# Nanobody variants against an Enterobacterales toxin

Target, a toxin from Enterobacterales: MPRYKLTDDAREDLREIRKYSLKQFGSVVTREYLHGMQVGMQRLAENRQMGSDNTEELGIQGLWCFPYMSHTIYYLLAPHGITVVGVLHQSRLPNILRWRGR

Starting nanobody, numbered sequentially along the chain: QVQLVESGGALVQPGGSLRLSCAASGFTLSNSFMRWYRQAPGKEREWVAGIISMLDYTSYEDSVKGRFTISRDDARNTVYLQMNSLKPEDTAVYYCAKLEFGDGGIAYTYWGQGTQVTVSS

This is the structural model for those sequences.
């Protein structure tokens, strides 16, 4: 079964999104936003080419991205499915991901 | 500029049906977090239904499950709320909303003007 896994940095990204969402929108919205993101990640694991290959933009071999609402999910293809390496606000350039791959 | 315009509200008898429309402009629905809310007189605005357009994931408040259906038409940039088996308790102004996260924890809710639904015997 294709699965998604999260790096420690990706889990931290989700925790920060949860924190901000709870403050701004409350628990119901936050639960739905993050649940939808998990569904999206699982769909990516099952169909890895739904996103776009960003290898040339960042110089990180095999880095893919997928837009989810106000955020972008960044992931690597893996034998188990995908590994999510970051979830960044859509306005941010993904420069920080180079530091995570060092 | 984000704009949301609701329509389709009407007076209807209990057991009847209505379809509400939310015409969106200034953004594309295909990657948006859209919701319906309602506000009855003297009550707080409450969530009714939501759609995560890219995933076709829908969700509903317990009291409307099985009776209401949220959907979208990306070609018309419109979100719908099909309301069946209407009850007097469904009487409210219905609002379409777009939720958006800003960078750094800033968040926005964009509201339409609302459309009145009245269910009376």
């Amino acid at each position: 079964m294709p699965r998604y896994k999260l790096t420690d940095d990706a889990r931290e990204d989700l925790r920060e999104i949860r924190k901000y969402s709870l403050k701004q929108f409350g628990s119901v919205v936050t639960r739905e936003y993050l649940h939808g993101m998990q569904v999206g990640m699982q769909r990516l694991a099952e169909n890895r080419q739904m996103g776009s290959d960003n290898t040339e933009e960042l110089g990180i071999q095999g880095l893919w991205c997928f837009p989810y609402m106000s955020h972008t999910i960044y992931y690597l293809l893996a034998p188990h499915g995908i590994t999510v390496v970051g979830v960044l606000h859509q306005s941010r350039l993904p420069n920080i991901l180079r530091w995570r791959g060092r | 500029q984000v704009q949301l315009v609701e329509s389709g509200g009407a007076l209807v008898q209990p057991g009847g049906s209505l379809r509400l429309s939310c015409a969106a402009s200034g953004f594309t629905l295909s990657n948006s977090f859209m919701r319906w809310y309602r506000q009855a007189p003297g009550k707080e605005r409450e969530w009714v239904a939501g759609i995560i357009s890219m995933l076709d994931y829908t969700s509903y408040e317990d009291s409307v499950k099985g009776r209401f259906t949220i959907s979208r038409d990306d070609a018309r940039n419109t979100v719908y709320l099909q309301m069946n088996s209407l009850k007097p308790e469904d009487t409210a102004v219905y609002y379409c909303a777009k939720l958006e996260f800003g960078d750094g924890g800033i968040a926005y809710t964009y509201w339409g003007q609302g459309t009145q639904v009245t269910v009376s015997s």

Every structure here, and every gain, loss or tie in binding, is computed rather than measured.

## The CDR3 edge and the CDR2 tip

Round 1 tests p.Gly105Ile. Put simply, the change is predicted to make the binder stick far less tightly. In the starting design, the backbone of binder Gly105 hydrogen-bonds to target Gln24; with isoleucine, the nanobody cannot be placed reliably. The loop may need glycine's small size or backbone freedom here. The starting design remains the incumbent, the best so far.

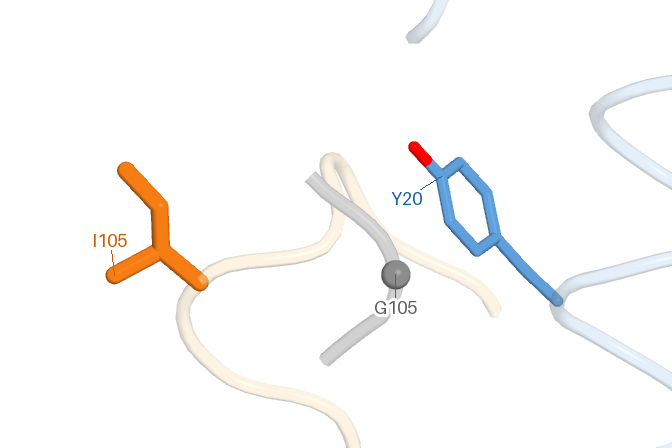
The p.Gly105Ile variant laid onto the earlier pose, with the old residue gray, the new side chain orange and target Tyr20 blue. In every panel, a dashed line is a polar contact in that particular model; the description keeps to bonds found in a majority of the models.

Round 2 tests p.Leu55Val. Predicted binding verdict: improved. Binder Leu55 rests against target Gly36, Val39 and Arg43. Valine lies against target Gly36, Gly40 and Tyr68 and keeps the backbone hydrogen bond to Arg43, while binder Tyr57 gains contact with target Gly36. The shorter side chain may fit better into the shallow surface that the glycines leave on the target helix. This variant becomes the incumbent.

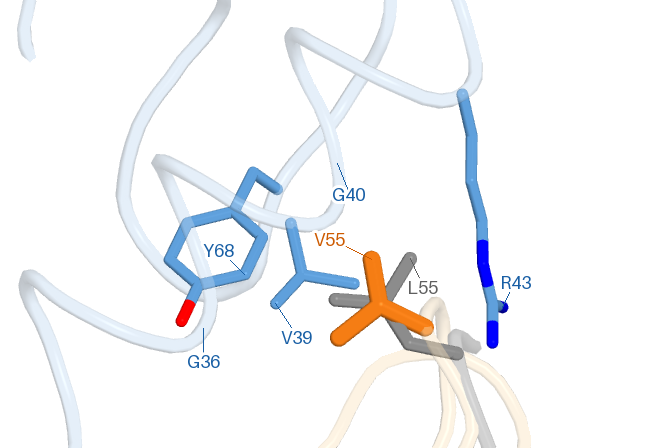
The p.Leu55Val change beside target Gly36, Val39, Gly40, Arg43 and Tyr68.

## CDR1 and CDR3 around target Met69 and Val29

In round 3, p.Ser32Asp is predicted to be detrimental to binding. Serine and aspartate both only graze target Met69, and elsewhere binder Tyr57 loses its contact with target Gly36. A new negative charge could unsettle CDR1, but the local contacts do not explain the decline. Ser32 stays.

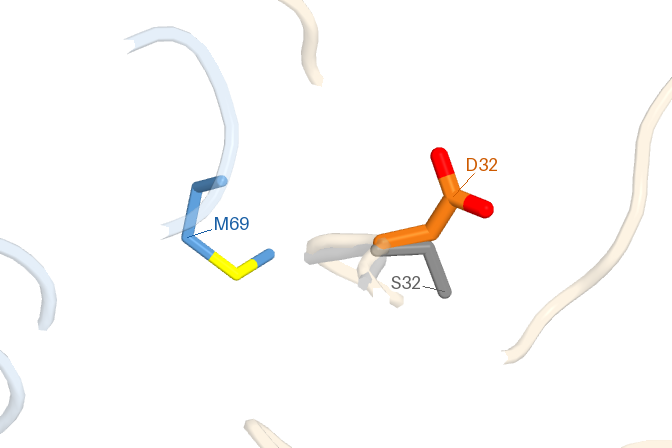
The p.Ser32Asp change near target Met69.

Swapped into the incumbent in round 4, p.Leu99Tyr + p.Gly104Ile severely impairs predicted binding. Binder Leu99 makes hydrophobic contact with target Phe25 and Val29, while binder Gly104 skims target Tyr20 and Arg92. The variant yields no dependable model of the complex. Tyrosine might crowd the hydrophobic patch, or isoleucine might strain the loop, but the two effects cannot be separated. Neither change is kept.

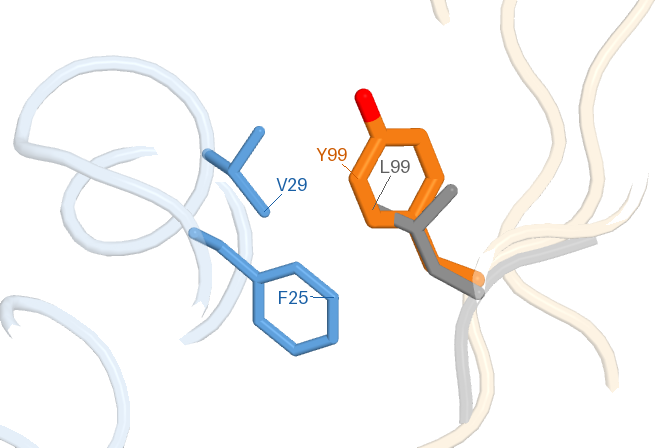
The p.Leu99Tyr change with target Phe25 and Val29.

The round 5 variant, p.Phe33Lys, is modelled as strongly affinity-lowering. Binder Phe33 sits against target Val29, Tyr33 and Met69, whereas the lysine variant has no trustworthy placement. Replacing an aromatic ring with a flexible, charged side chain probably suits this largely nonpolar surface poorly. The incumbent keeps Phe33.

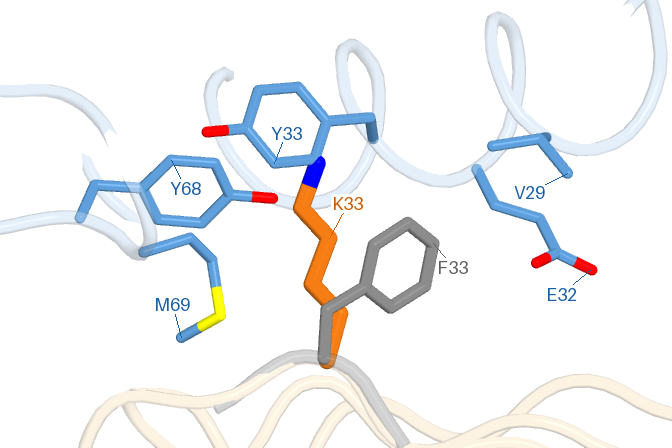
The p.Phe33Lys variant laid onto the earlier pose, with target Val29, Glu32, Tyr33, Tyr68 and Met69.

## CDR3 along target His89 and Gln24

Round 6 tests p.Asp103Pro + p.Ala107Gly. In short, the pair is expected to make the binder stick more tightly. Binder Asp103 contacts target His89 and Arg92, with a backbone hydrogen bond to the first and a salt bridge to the second. Proline keeps only the packing against His89, and binder Gly102 now supplies a backbone bond to that residue.

Binder Ala107 lies against target Gln24 and Phe25; glycine instead forms a backbone hydrogen bond to Gln24, as binder Gly105 loses its own. Stiffening one point and loosening another may let the loop settle better, though neither change can be credited alone. Both enter the incumbent.

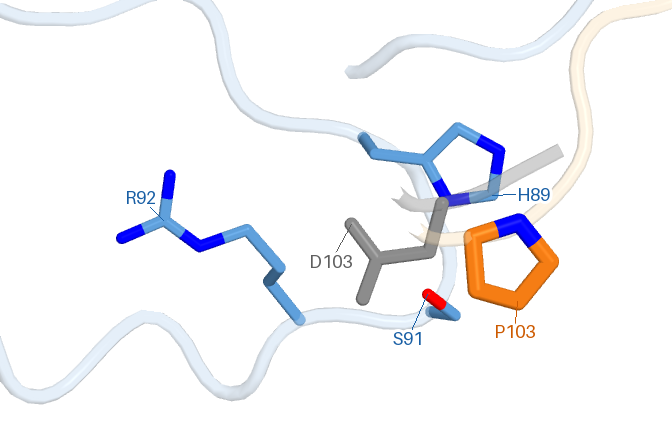
The p.Asp103Pro change with target His89, Ser91 and Arg92.

## Around target Glu32 and the adjoining loops

Round 7 tests p.Arg35Tyr. Computed binding verdict: worsened. Binder Arg35 touches target Val29 and forms a salt bridge with Glu32; tyrosine retains only the Val29 contact. Binder Tyr57 gains a hydrogen bond to target Glu32 and binder Leu99 reaches target Tyr33, but binder Phe33 parts from target Val29. These adjustments apparently do not make up for the lost charge pair, and Arg35 stays.

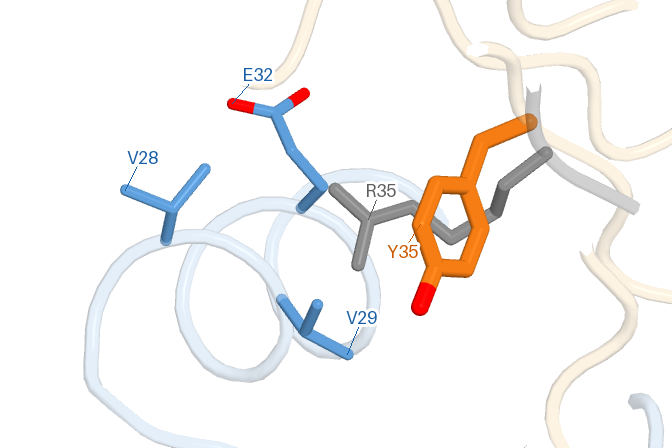
The p.Arg35Tyr change beside target Val28, Val29 and Glu32.

For predicted binding, p.Ile52Val in round 8 is roughly neutral. Binder Ile52 meets target Glu32, Tyr68 and Met69, and the smaller valine keeps the latter two. Binder Val55 also trades target Gly40 and Tyr68 for Val39. Either branched hydrophobic side chain seems adequate at position 52, and the incumbent retains isoleucine.

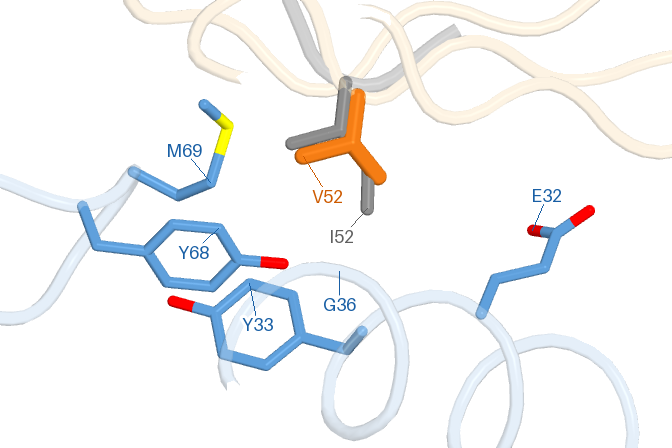
The p.Ile52Val change among target Glu32, Tyr33, Gly36, Tyr68 and Met69.

Introduced into the incumbent in round 9, p.Ser53Thr boosts predicted binding. Binder Ser53 only brushes target Met69, and threonine has no persistent target contact, but neighbouring binder Met54 now reaches target Pro67. The benefit is probably indirect, perhaps because the branched threonine helps shape CDR2. The change is carried forward.

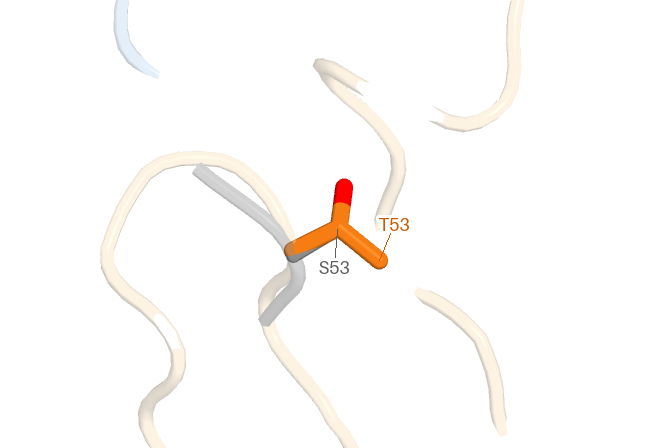
The p.Ser53Thr change, with no target residue close enough to draw.

The round 10 variant, p.Tyr57His + p.Gly107His, is predicted to be sharply affinity-lowering. Binder Tyr57 spans target Glu32, His35, Gly36 and Val39, and the backbone of binder Gly107 bonds to target Gln24. With both histidines, the binding arrangement becomes uncertain. A smaller, more polar ring at 57 may cover the helix less well, and bulk at 107 may disturb CDR3; either or both could be responsible. The incumbent stands.

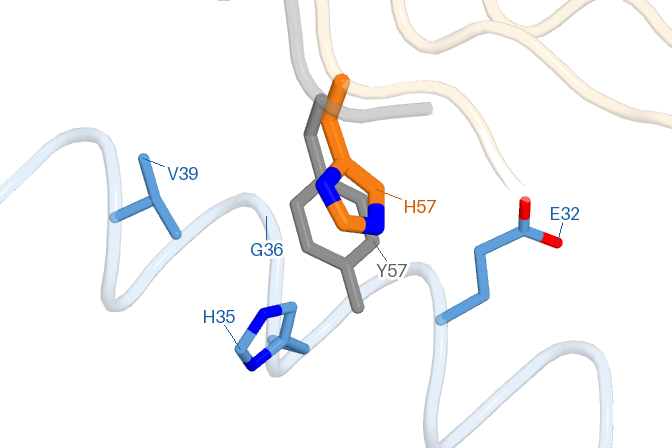
The p.Tyr57His change with target Glu32, His35, Gly36 and Val39.

## The CDR3 tip and flank

Round 11 tests p.Pro103His. Put simply, the binder is predicted to hold the target much less tightly. Binder Pro103 touches only target His89, whereas histidine contacts both His89 and Arg92 and adds a backbone hydrogen bond to His89. Meanwhile, binder Phe101 loses its packing against target Ser70. The loop shape that proline supports may matter more than extra contacts at the tip. Pro103 stays.

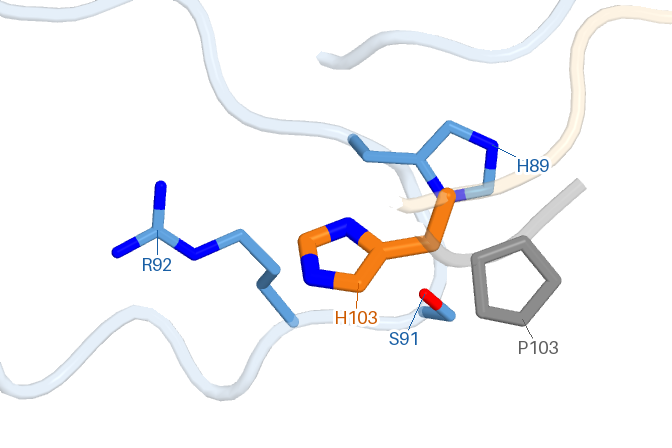
The p.Pro103His change beside target His89, Ser91 and Arg92.

Round 12 tests p.Gly105Arg + p.Tyr108Arg. Modelled binding verdict: worsened. Before and after, binder position 105 only skims target Tyr20 and Gln24, and position 108 hardly meets target Phe25. The losses lie elsewhere: binder Phe101 no longer packs against target Ser70, and binder Gly102 loses its backbone bond to target His89. One or both arginines may distort the loop, and neither is kept.

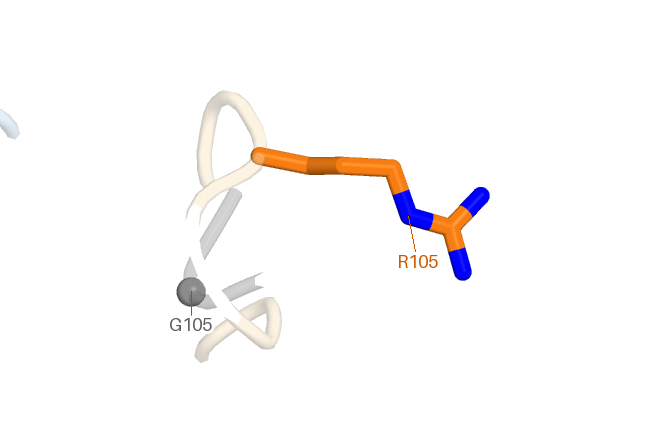
The p.Gly105Arg change, with the old binder laid onto the new pose and no target residue near enough to draw.

## The CDR1 face and the CDR2 rim

In round 13, p.Phe33Trp is computed to be about neutral for binding. The incumbent's Phe33 lies against target Val29, Glu32, Tyr33 and Met69. Tryptophan exchanges the Glu32 packing for a hydrogen bond, keeps the other contacts and extends to target Phe25. The site appears to accept a larger aromatic ring without rewarding it, so Phe33 remains.

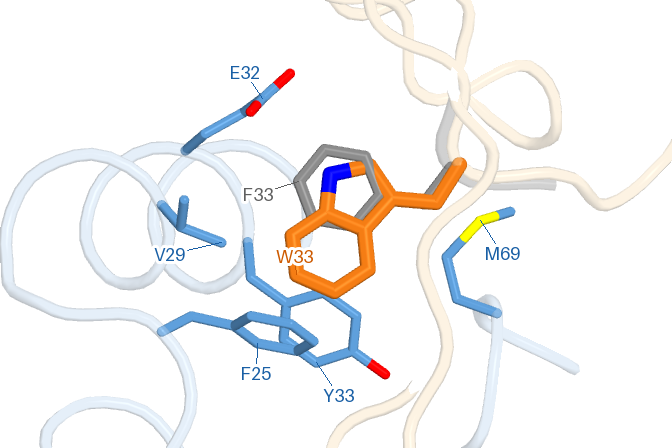
The p.Phe33Trp change among target Phe25, Val29, Glu32, Tyr33 and Met69.

Swapped into the incumbent in round 14, p.Asp56Gly leaves predicted binding essentially unaltered. Binder Asp56 makes only glancing contact with target Arg43, and glycine makes no lasting contact. Despite their opposite charges, the aspartate and arginine seem to contribute little as a pair. The change is not adopted.

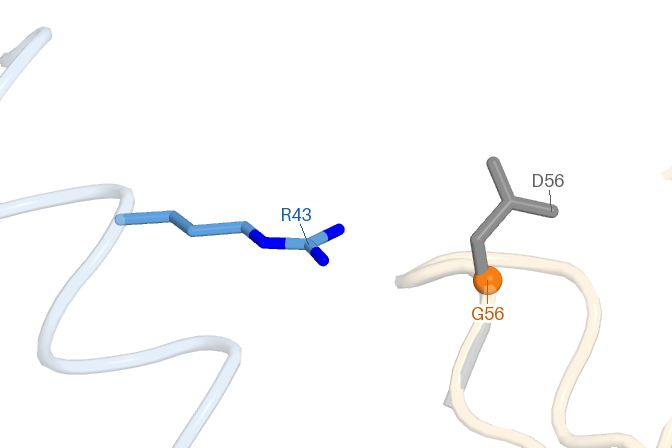
The p.Asp56Gly change near target Arg43.

The round 15 variant, p.Phe33Glu, is modelled as strongly affinity-lowering. Glutamate keeps the phenylalanine's contact with target Met69 but loses Val29, Glu32 and Tyr33, although binder Gly105 regains its backbone bond to target Gln24. Loss of the aromatic ring is the likely cause, as with lysine, and repulsion from target Glu32 may add to it. The incumbent is unchanged.

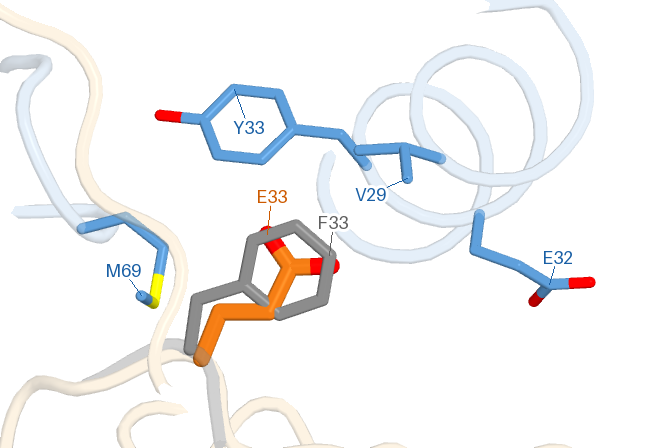
The p.Phe33Glu change with target Val29, Glu32, Tyr33 and Met69.

Round 16 tests p.Asn31Ser + p.Asp56Ser. In short, the pair is expected to make the binder stick less tightly. Binder Asn31 hydrogen-bonds to the backbone of target Met69, a residue the shorter serine scarcely reaches. Serine at binder position 56 loses the faint contact with target Arg43. Since glycine is tolerated at 56, the lost hydrogen bond is the likelier cause, though neither serine is tested alone. Both changes are dropped.

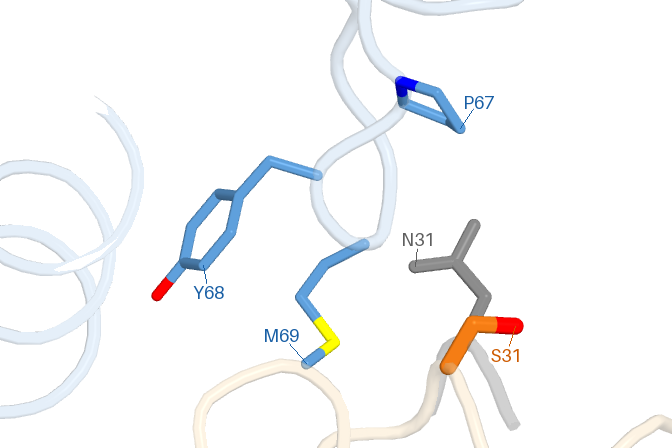
The p.Asn31Ser change beside target Pro67, Tyr68 and Met69.

## The whole interface

The best design overall is the round 9 variant, carrying p.Ser53Thr + p.Leu55Val + p.Asp103Pro + p.Ala107Gly. Its predicted binding ranks far above that of the start, and its interface is modelled with moderate confidence.

Its sequence: QVQLVESGGALVQPGGSLRLSCAASGFTLSNSFMRWYRQAPGKEREWVAGIITMVDYTSYEDSVKGRFTISRDDARNTVYLQMNSLKPEDTAVYYCAKLEFGPGGIGYTYWGQGTQVTVSS

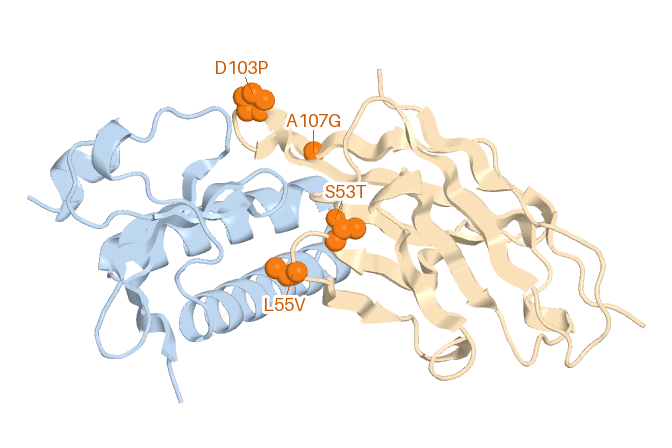
The final complex, with the target pale blue, the binder pale orange and the side chains that differ from the start as orange spheres.

The predictions favor a hydrophobic centre over target Phe25, Val29, Tyr33 and Met69. Binder position 33 needs an aromatic ring, either phenylalanine or tryptophan. Binder Leu99 and Phe101 extend this surface, with Phe101 also making backbone bonds to target Ser70 and His89, though neither is varied on its own.

In CDR2, the predictions favor isoleucine or valine at 52, threonine at 53 and compact valine at 55. Binder Tyr57 covers the target helix, while position 56 can do without its side chain. The polar anchors worth keeping appear to be binder Arg35, paired with target Glu32, and probably binder Asn31, bonded to the target Met69 backbone. In CDR3, the favored combination is Pro103 with Gly107, in a loop that offers backbone hydrogen bonds to target His89 and Gln24.

The predictions argue against either charge at binder position 33, aspartate at 32, tyrosine at 35 and histidine at 103. Bulky replacements for the CDR3 glycines at 104, 105 and 107 also look risky, although only p.Gly105Ile is tested alone.